# Mutating a minibinder against a pentapeptide repeat protein

The starting design is a helical minibinder of 64 residues that lays its third helix across the N-terminal strands of a pentapeptide repeat-containing protein from Yersiniaceae. All structures and binding changes here are computed predictions, not experimental observations.

Target: MRHYRPVENRHFRSLRIKDKRISGLGFYQCTFEGCDFSSLALASCSFEQCEFINCSLTNLTHQHLSVLSVRFQACKVLGIQWESLNFPLSFCMTGSKLIYNTFHGNSLPEIEFSHCNLIDTQFTRCDLRKSNFTGSEFIHTTFEHCCLNGANFLDSEGLVLDAESNAINEVSLPLEAALGLLQKYRLTIR

Starting binder: MPKKMTFEEVLAELEKLGVTLTEEQKARLRAKYEAYEAAGKDGEDLVNQFYLWMLIYYPESFRR

The binder's Leu52, Leu55 and Ile56 cover a hydrophobic patch formed by the target's Phe12, Ile17, Ile22, Leu25 and Phe27. Nearby, binder Asn48 hydrogen-bonds to target Arg10 and the His11 backbone, and binder Asp45 forms a salt bridge with target Arg13. Each round mutates the running best, initially this design.

## Round 1: L52R+P59A+F62I

Q: Is L52R+P59A+F62I predicted to hurt or help binding?

A: It is predicted to hurt badly, and no reliable pose emerges. Binder Leu52 normally rests on target Phe12 and Phe27, so arginine probably forces a charge into an oily site. The binder's loop residues Pro59 and Phe62 have little contact to lose, though their replacements may contribute.

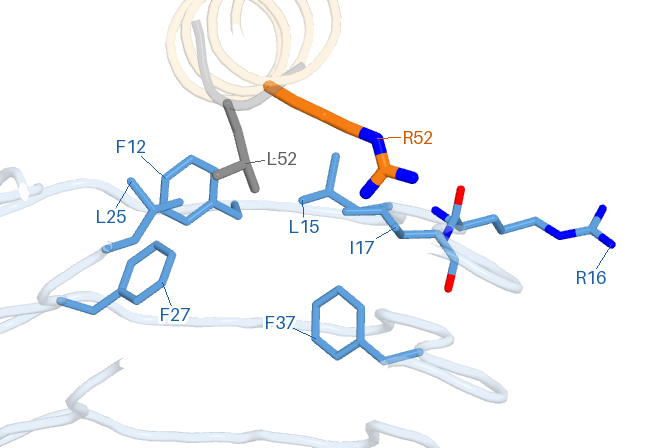
L52R, laid onto the earlier pose near target Phe12, Leu15 and Phe27, with the old side chain gray, the new one orange and target residues blue. Only one of the repeated predictions is pictured each time, with dashes for its possible hydrogen bonds; the text counts only contacts that most of the models share.

## Round 2: N48F+L55T

Q: Is the interaction likely to be reinforced by N48F+L55T?

A: No, it is likely to be severely undermined, and the binder's placement becomes uncertain. Phenylalanine cannot make Asn48's side-chain hydrogen bonds to target Arg10 and His11, while threonine offers target Leu25 less hydrophobic surface than Leu55 does. Either could be responsible.

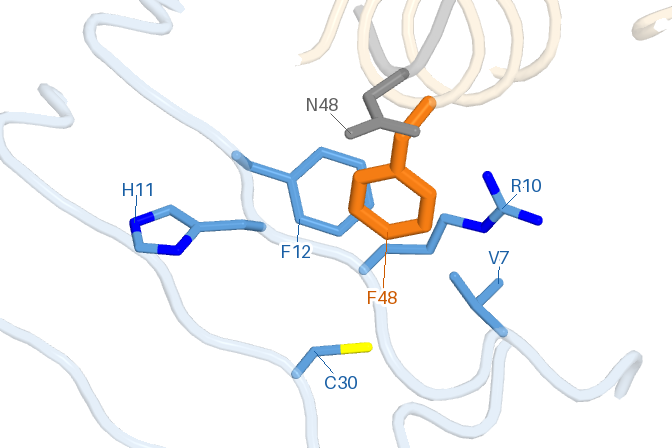
N48F, laid onto the earlier pose near target Arg10, His11 and Phe12.

## Round 3: Y36F+W53L+Y57D

Q: What is the predicted verdict on Y36F+W53L+Y57D?

A: Beneficial. Binder Tyr57 only leans on target Lys20, whereas Asp57 forms a salt bridge with it. Binder positions 36 and 53 make no steady contact before or after, so the charge pairing is the likeliest explanation, although it is not tested alone. This variant becomes the running best.

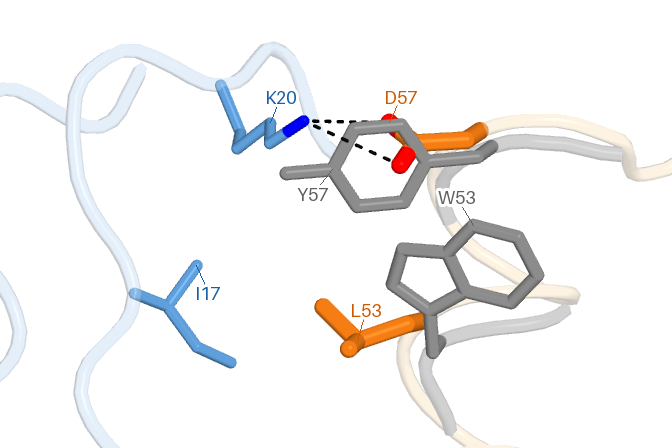
Y57D and W53L with target Ile17 and Lys20.

## Round 4: N48D+Y51W

Q: What does N48D+Y51W do to predicted affinity?

A: It lowers it. Binder Asp48 trades asparagine's hydrogen bonds for a salt bridge with target Arg10, and Trp51 extends tyrosine's Arg10 contact to target Val7 and Phe12. However, binder Leu17, Leu52 and Leu55 lose their packing on target Arg10, Phe12 and Arg5, respectively, which may outweigh the gains.

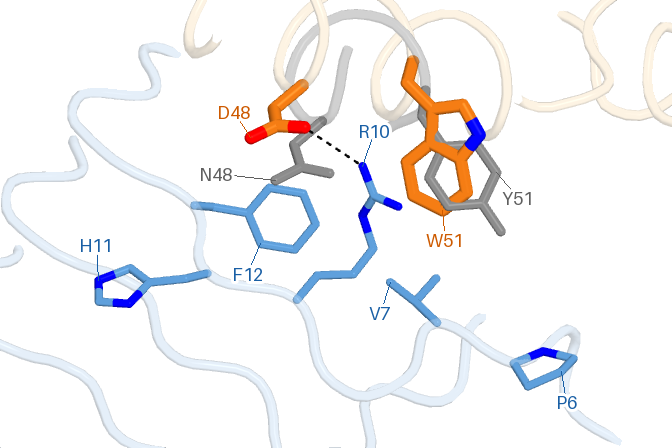
N48D and Y51W with target Val7, Arg10, His11 and Phe12.

## Round 5: L52F+P59Y

Q: Would the L52F+P59Y variant outcompete the running best?

A: No, it is predicted to lose by a wide margin, with no dependable pose. Phenylalanine keeps binder position 52 hydrophobic but may be too bulky against target Phe12 and Phe27. Replacing Pro59, which only grazes target Arg5, could also reshape the binder's loop.

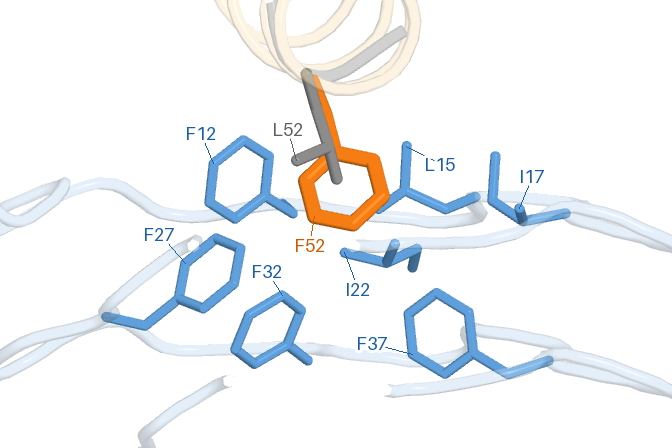
L52F near target Phe12, Leu15 and Phe27.

## Round 6: K3R+D45E+Y51W

Q: Should K3R+D45E+Y51W hurt or help binding?

A: It is expected to hurt greatly. Binder Glu45 still lies against target Arg13 but lacks aspartate's salt bridge. Trp51 adds target Val7 to its Arg10 contact, and binder position 3 stays out of the interface. The lost bridge may matter, but these modest changes hardly explain so large a drop.

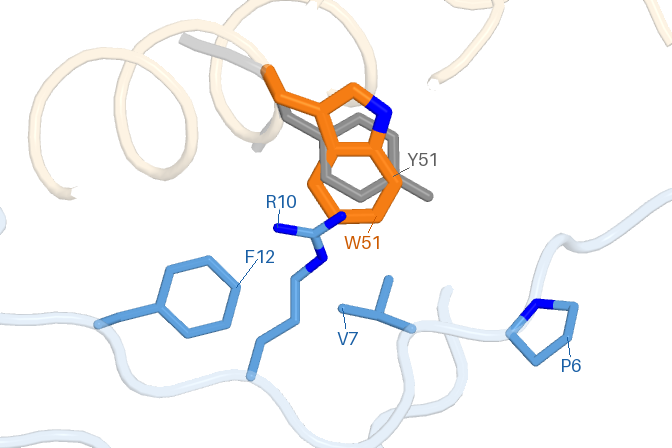
Y51W with target Val7, Arg10 and Phe12.

## Round 7: N48M+D57F+F62V

Q: Is N48M+D57F+F62V likely to strengthen the interaction?

A: No, it is likely to weaken it. Binder Met48 packs on target Arg10 and Phe12 without asparagine's hydrogen bonds, Phe57 replaces the salt bridge to target Lys20 with simple packing, and Val62 loses phenylalanine's contact with target Arg5. Hydrogen bonds gained elsewhere apparently fail to compensate.

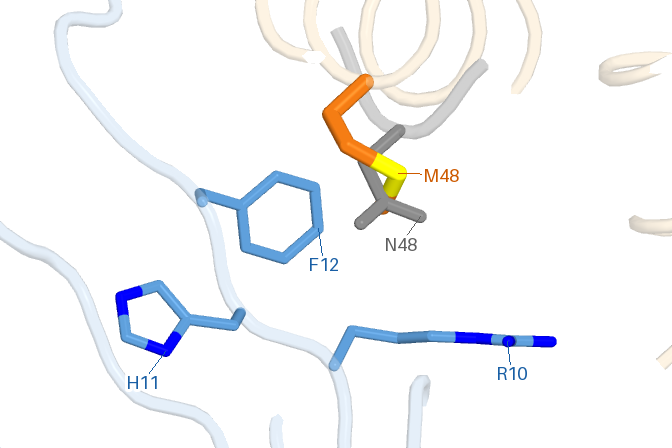
N48M with target Arg10, His11 and Phe12.

## Round 8: N48D+Y58H

Q: How is N48D+Y58H judged in the predictions?

A: Detrimental. Binder Asp48 stays on target Phe12 but gives up the hydrogen bonds to Arg10 and His11, this time without a salt bridge in return. That loss is the plausible cause, since neither tyrosine nor histidine at binder position 58 steadily touches the target.

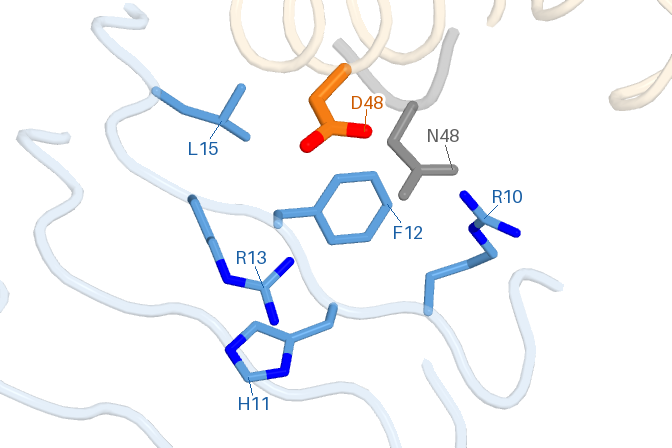
N48D with target Arg10, His11 and Phe12.

## Round 9: F62V+R64S

Q: How does F62V+R64S affect expected affinity?

A: It raises it. Binder Phe62 packs on target Arg5, whereas Val62 hydrogen-bonds to it through its own backbone. Ser64 just brushes Arg5, where Arg64 has no steady contact. A smaller, less positive tail may settle more easily beside this arginine; valine makes no such bond in round 7, so context seems to matter. Both mutations join the running best.

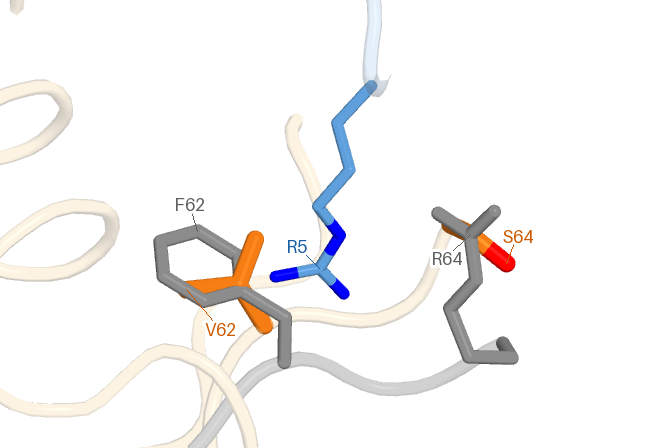
F62V and R64S with target Arg5.

## Round 10: L17E+Y51R

Q: Would L17E+Y51R beat the running best for the target?

A: No, it is predicted to fall far behind and has no trustworthy pose. Binder Leu17 packs on target Arg10, and Tyr51 now skims target Pro6 and Val7. Charging both positions may disrupt hydrophobic packing, and Arg51 could be repelled by target Arg10.

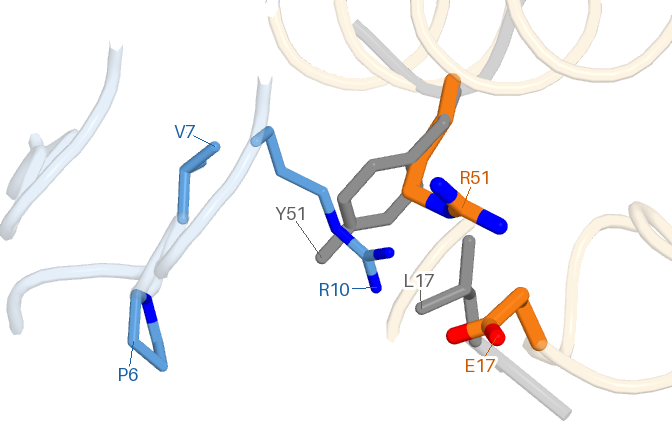
Y51R and L17E near target Pro6, Val7 and Arg10.

## Round 11: Y51L+P59L+V62Q

Q: Does the model expect Y51L+P59L+V62Q to hurt or help binding?

A: It expects serious harm and cannot place the binder with confidence. In the running best, binder Pro59 and Val62 both hydrogen-bond to target Arg5 through their backbones. Replacing them may alter the loop shape that allows this, while Leu51 removes the aromatic ring beside target Val7.

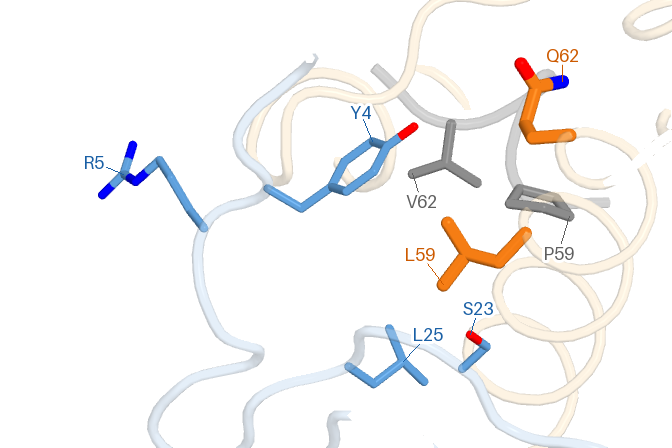
P59L and V62Q near target Tyr4, Arg5 and Leu25.

## Round 12: D45E+N48D+Y51W

Q: Is D45E+N48D+Y51W likely to reinforce the interaction?

A: Yes, likely so, and it becomes the running best. Binder Trp51 covers target Val7, Arg10 and Phe12, far more than tyrosine does. Asp48 drops asparagine's hydrogen bonds but stays on Phe12. Glu45 swaps the salt bridge with target Arg13 for packing there and a hydrogen bond to target Ser14, while binder Glu44 takes over the bridge. Binder Lys41 and Gln49 gain bonds to the target backbone at Ser14 and Arg16.

Each of these mutations appears in an earlier losing variant, so the gain probably depends on their combination, the altered tail, or both.

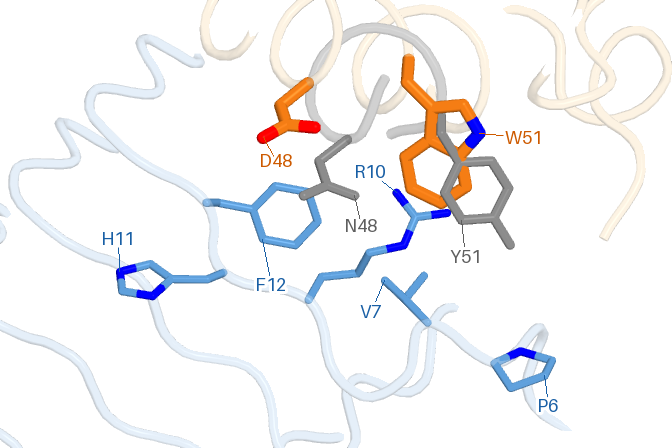
N48D and Y51W with target Val7, Arg10, His11 and Phe12.

## Round 13: E45R+P59G

Q: What is the computed verdict on E45R+P59G?

A: Highly detrimental, and the pose shifts. Binder Arg45 loses glutamate's contacts with target Arg13 and Ser14, plausibly through repulsion from Arg13. Flexible Gly59 gives up the backbone bond to target Arg5 and only grazes Tyr4. The binder's first helix gains contacts, but Glu44 loses its salt bridge.

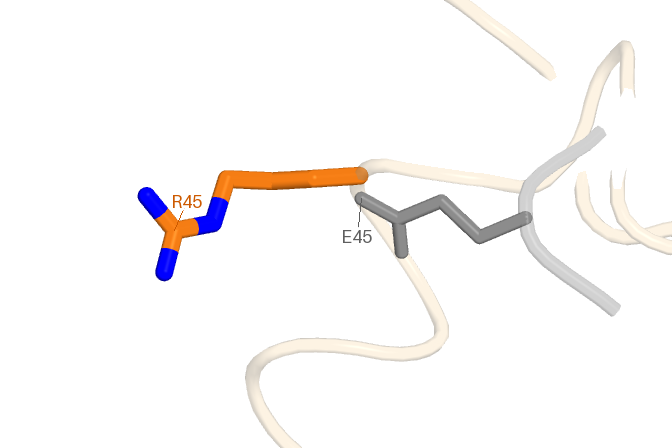
E45R, with the old binder laid onto the new pose and no target residue close enough to draw.

## Round 14: T22S+E44Q

Q: What does T22S+E44Q do to modelled affinity?

A: It lowers it. Uncharged Gln44 in the binder barely reaches target Arg13, losing glutamate's salt bridge, and binder Lys41 lets go of target Ser14. Binder position 22 makes no steady contact either way, though an indirect effect is possible.

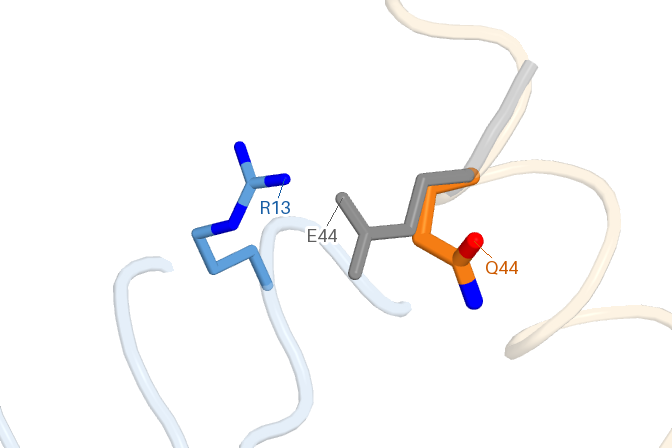
E44Q with target Arg13.

## Round 15: F36Y+E45R+P59L

Q: Would the F36Y+E45R+P59L variant outcompete the running best?

A: No, it is expected to lose heavily, again in a shifted pose. Binder Arg45 abandons target Arg13 and Ser14, as in round 13, consistent with charge repulsion. Leu59 packs on target Tyr4 and Leu25 instead of bonding to Arg5, and Tyr36 loses phenylalanine's faint contact with target Arg16.

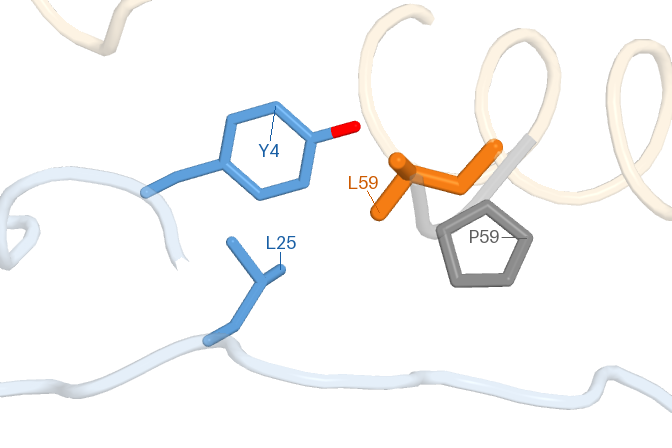
P59L with target Tyr4 and Leu25, the old binder laid onto the new pose.

## Round 16: G43H+E44Q

Q: Is G43H+E44Q predicted to hurt or help binding?

A: Neither, so the running best stands. Binder position 43 has no steady contact before or after. As in round 14, the binder loses both the Glu44 bridge to target Arg13 and the Lys41 bond to target Ser14. The contacts do not explain the different outcome, but the bridge appears dispensable in some settings.

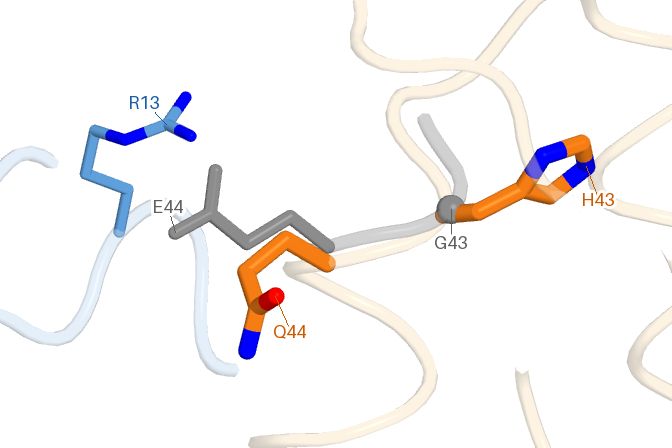
E44Q and G43H with target Arg13.

## Round 17: E44M+W51Y+D57F

Q: Is the interaction likely to be reinforced by E44M+W51Y+D57F?

A: No, it is likely to be sharply weakened. Binder Met44 and Phe57 give up the salt bridges to target Arg13 and Lys20. Tyr51 merely skims target Pro6 and Val7, where tryptophan covers Val7, Arg10 and Phe12. These losses probably add up, but their shares cannot be separated.

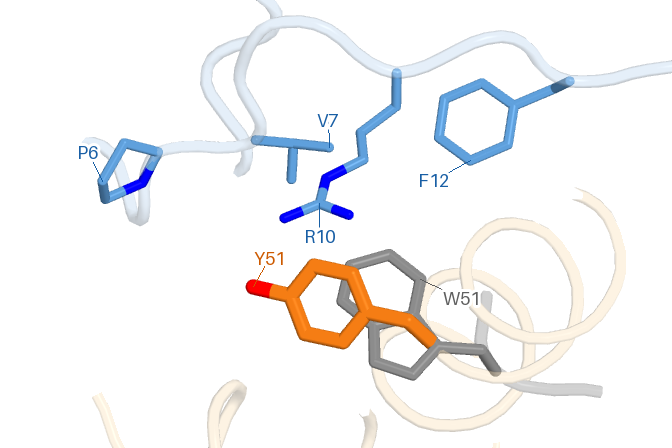
W51Y with target Pro6, Val7, Arg10 and Phe12.

## Round 18: E45D+D48E+Q49I

Q: What verdict do the predictions give on E45D+D48E+Q49I?

A: Detrimental. Binder Asp45 and Glu48 gain salt bridges to target Arg13 and Arg10, but the binder loses its hydrogen bonds to target Ser14 and its Glu44 bridge. Ile49 still packs on target Leu15 but cannot make glutamine's bond to the Arg16 backbone, and Trp51 leaves target Phe12. The new charge pairs apparently do not repay these losses.

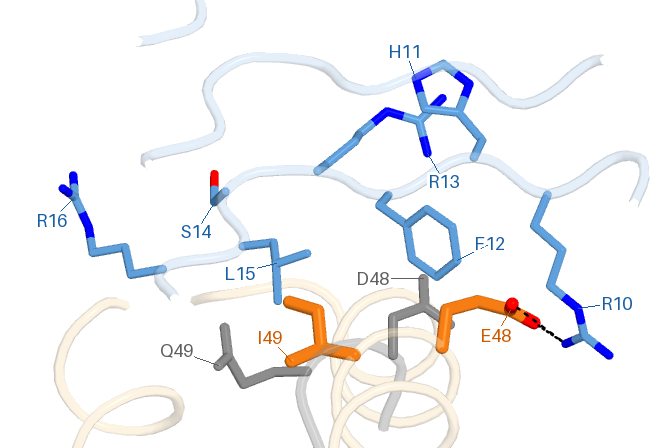
D48E and Q49I with target Arg10, Phe12, Leu15 and Arg16.

## The final design and what the target wants

The overall best is the round 12 variant, carrying Y36F+D45E+N48D+Y51W+W53L+Y57D+F62V+R64S. It is predicted to bind far better than the start, with a confidently modelled interface.

Final binder: MPKKMTFEEVLAELEKLGVTLTEEQKARLRAKYEAFEAAGKDGEELVDQFWLLMLIDYPESVRS

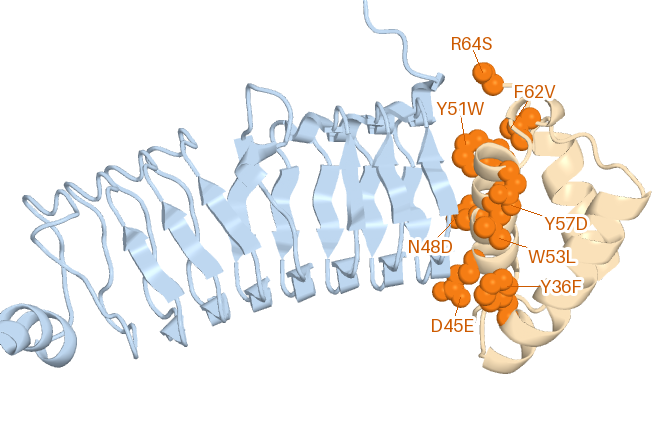
The whole final complex, with the target pale blue, the binder pale orange and side chains that differ from the start as orange spheres.

The predictions favor a helix with an aliphatic center: binder Leu52, Leu53, Leu55 and Ile56 against target Leu15, Ile17, Ile22, Leu25 and Phe27. Binder Trp51 extends this surface over target Val7, Arg10 and Phe12, but is favored only together with Glu45, Asp48 and the altered tail.

Around that center, they favor acidic and hydrogen-bonding side chains facing the target's basic rim. Binder Asp57 pairs with target Lys20, Glu45 and the less essential Glu44 sit by target Arg13, and Gln49 reaches the target's Arg16 backbone. Binder Pro59 and a small Val62 accompany a loop whose backbone bonds to target Arg5.

Although mutations are always tested in groups, the predictions argue against arginine at binder positions 45, 51 or 52, an aromatic ring at 52 or 57, a hydrophobic residue at 48, and replacing Pro59. They favor an added salt bridge only when the surrounding packing and hydrogen bonds survive.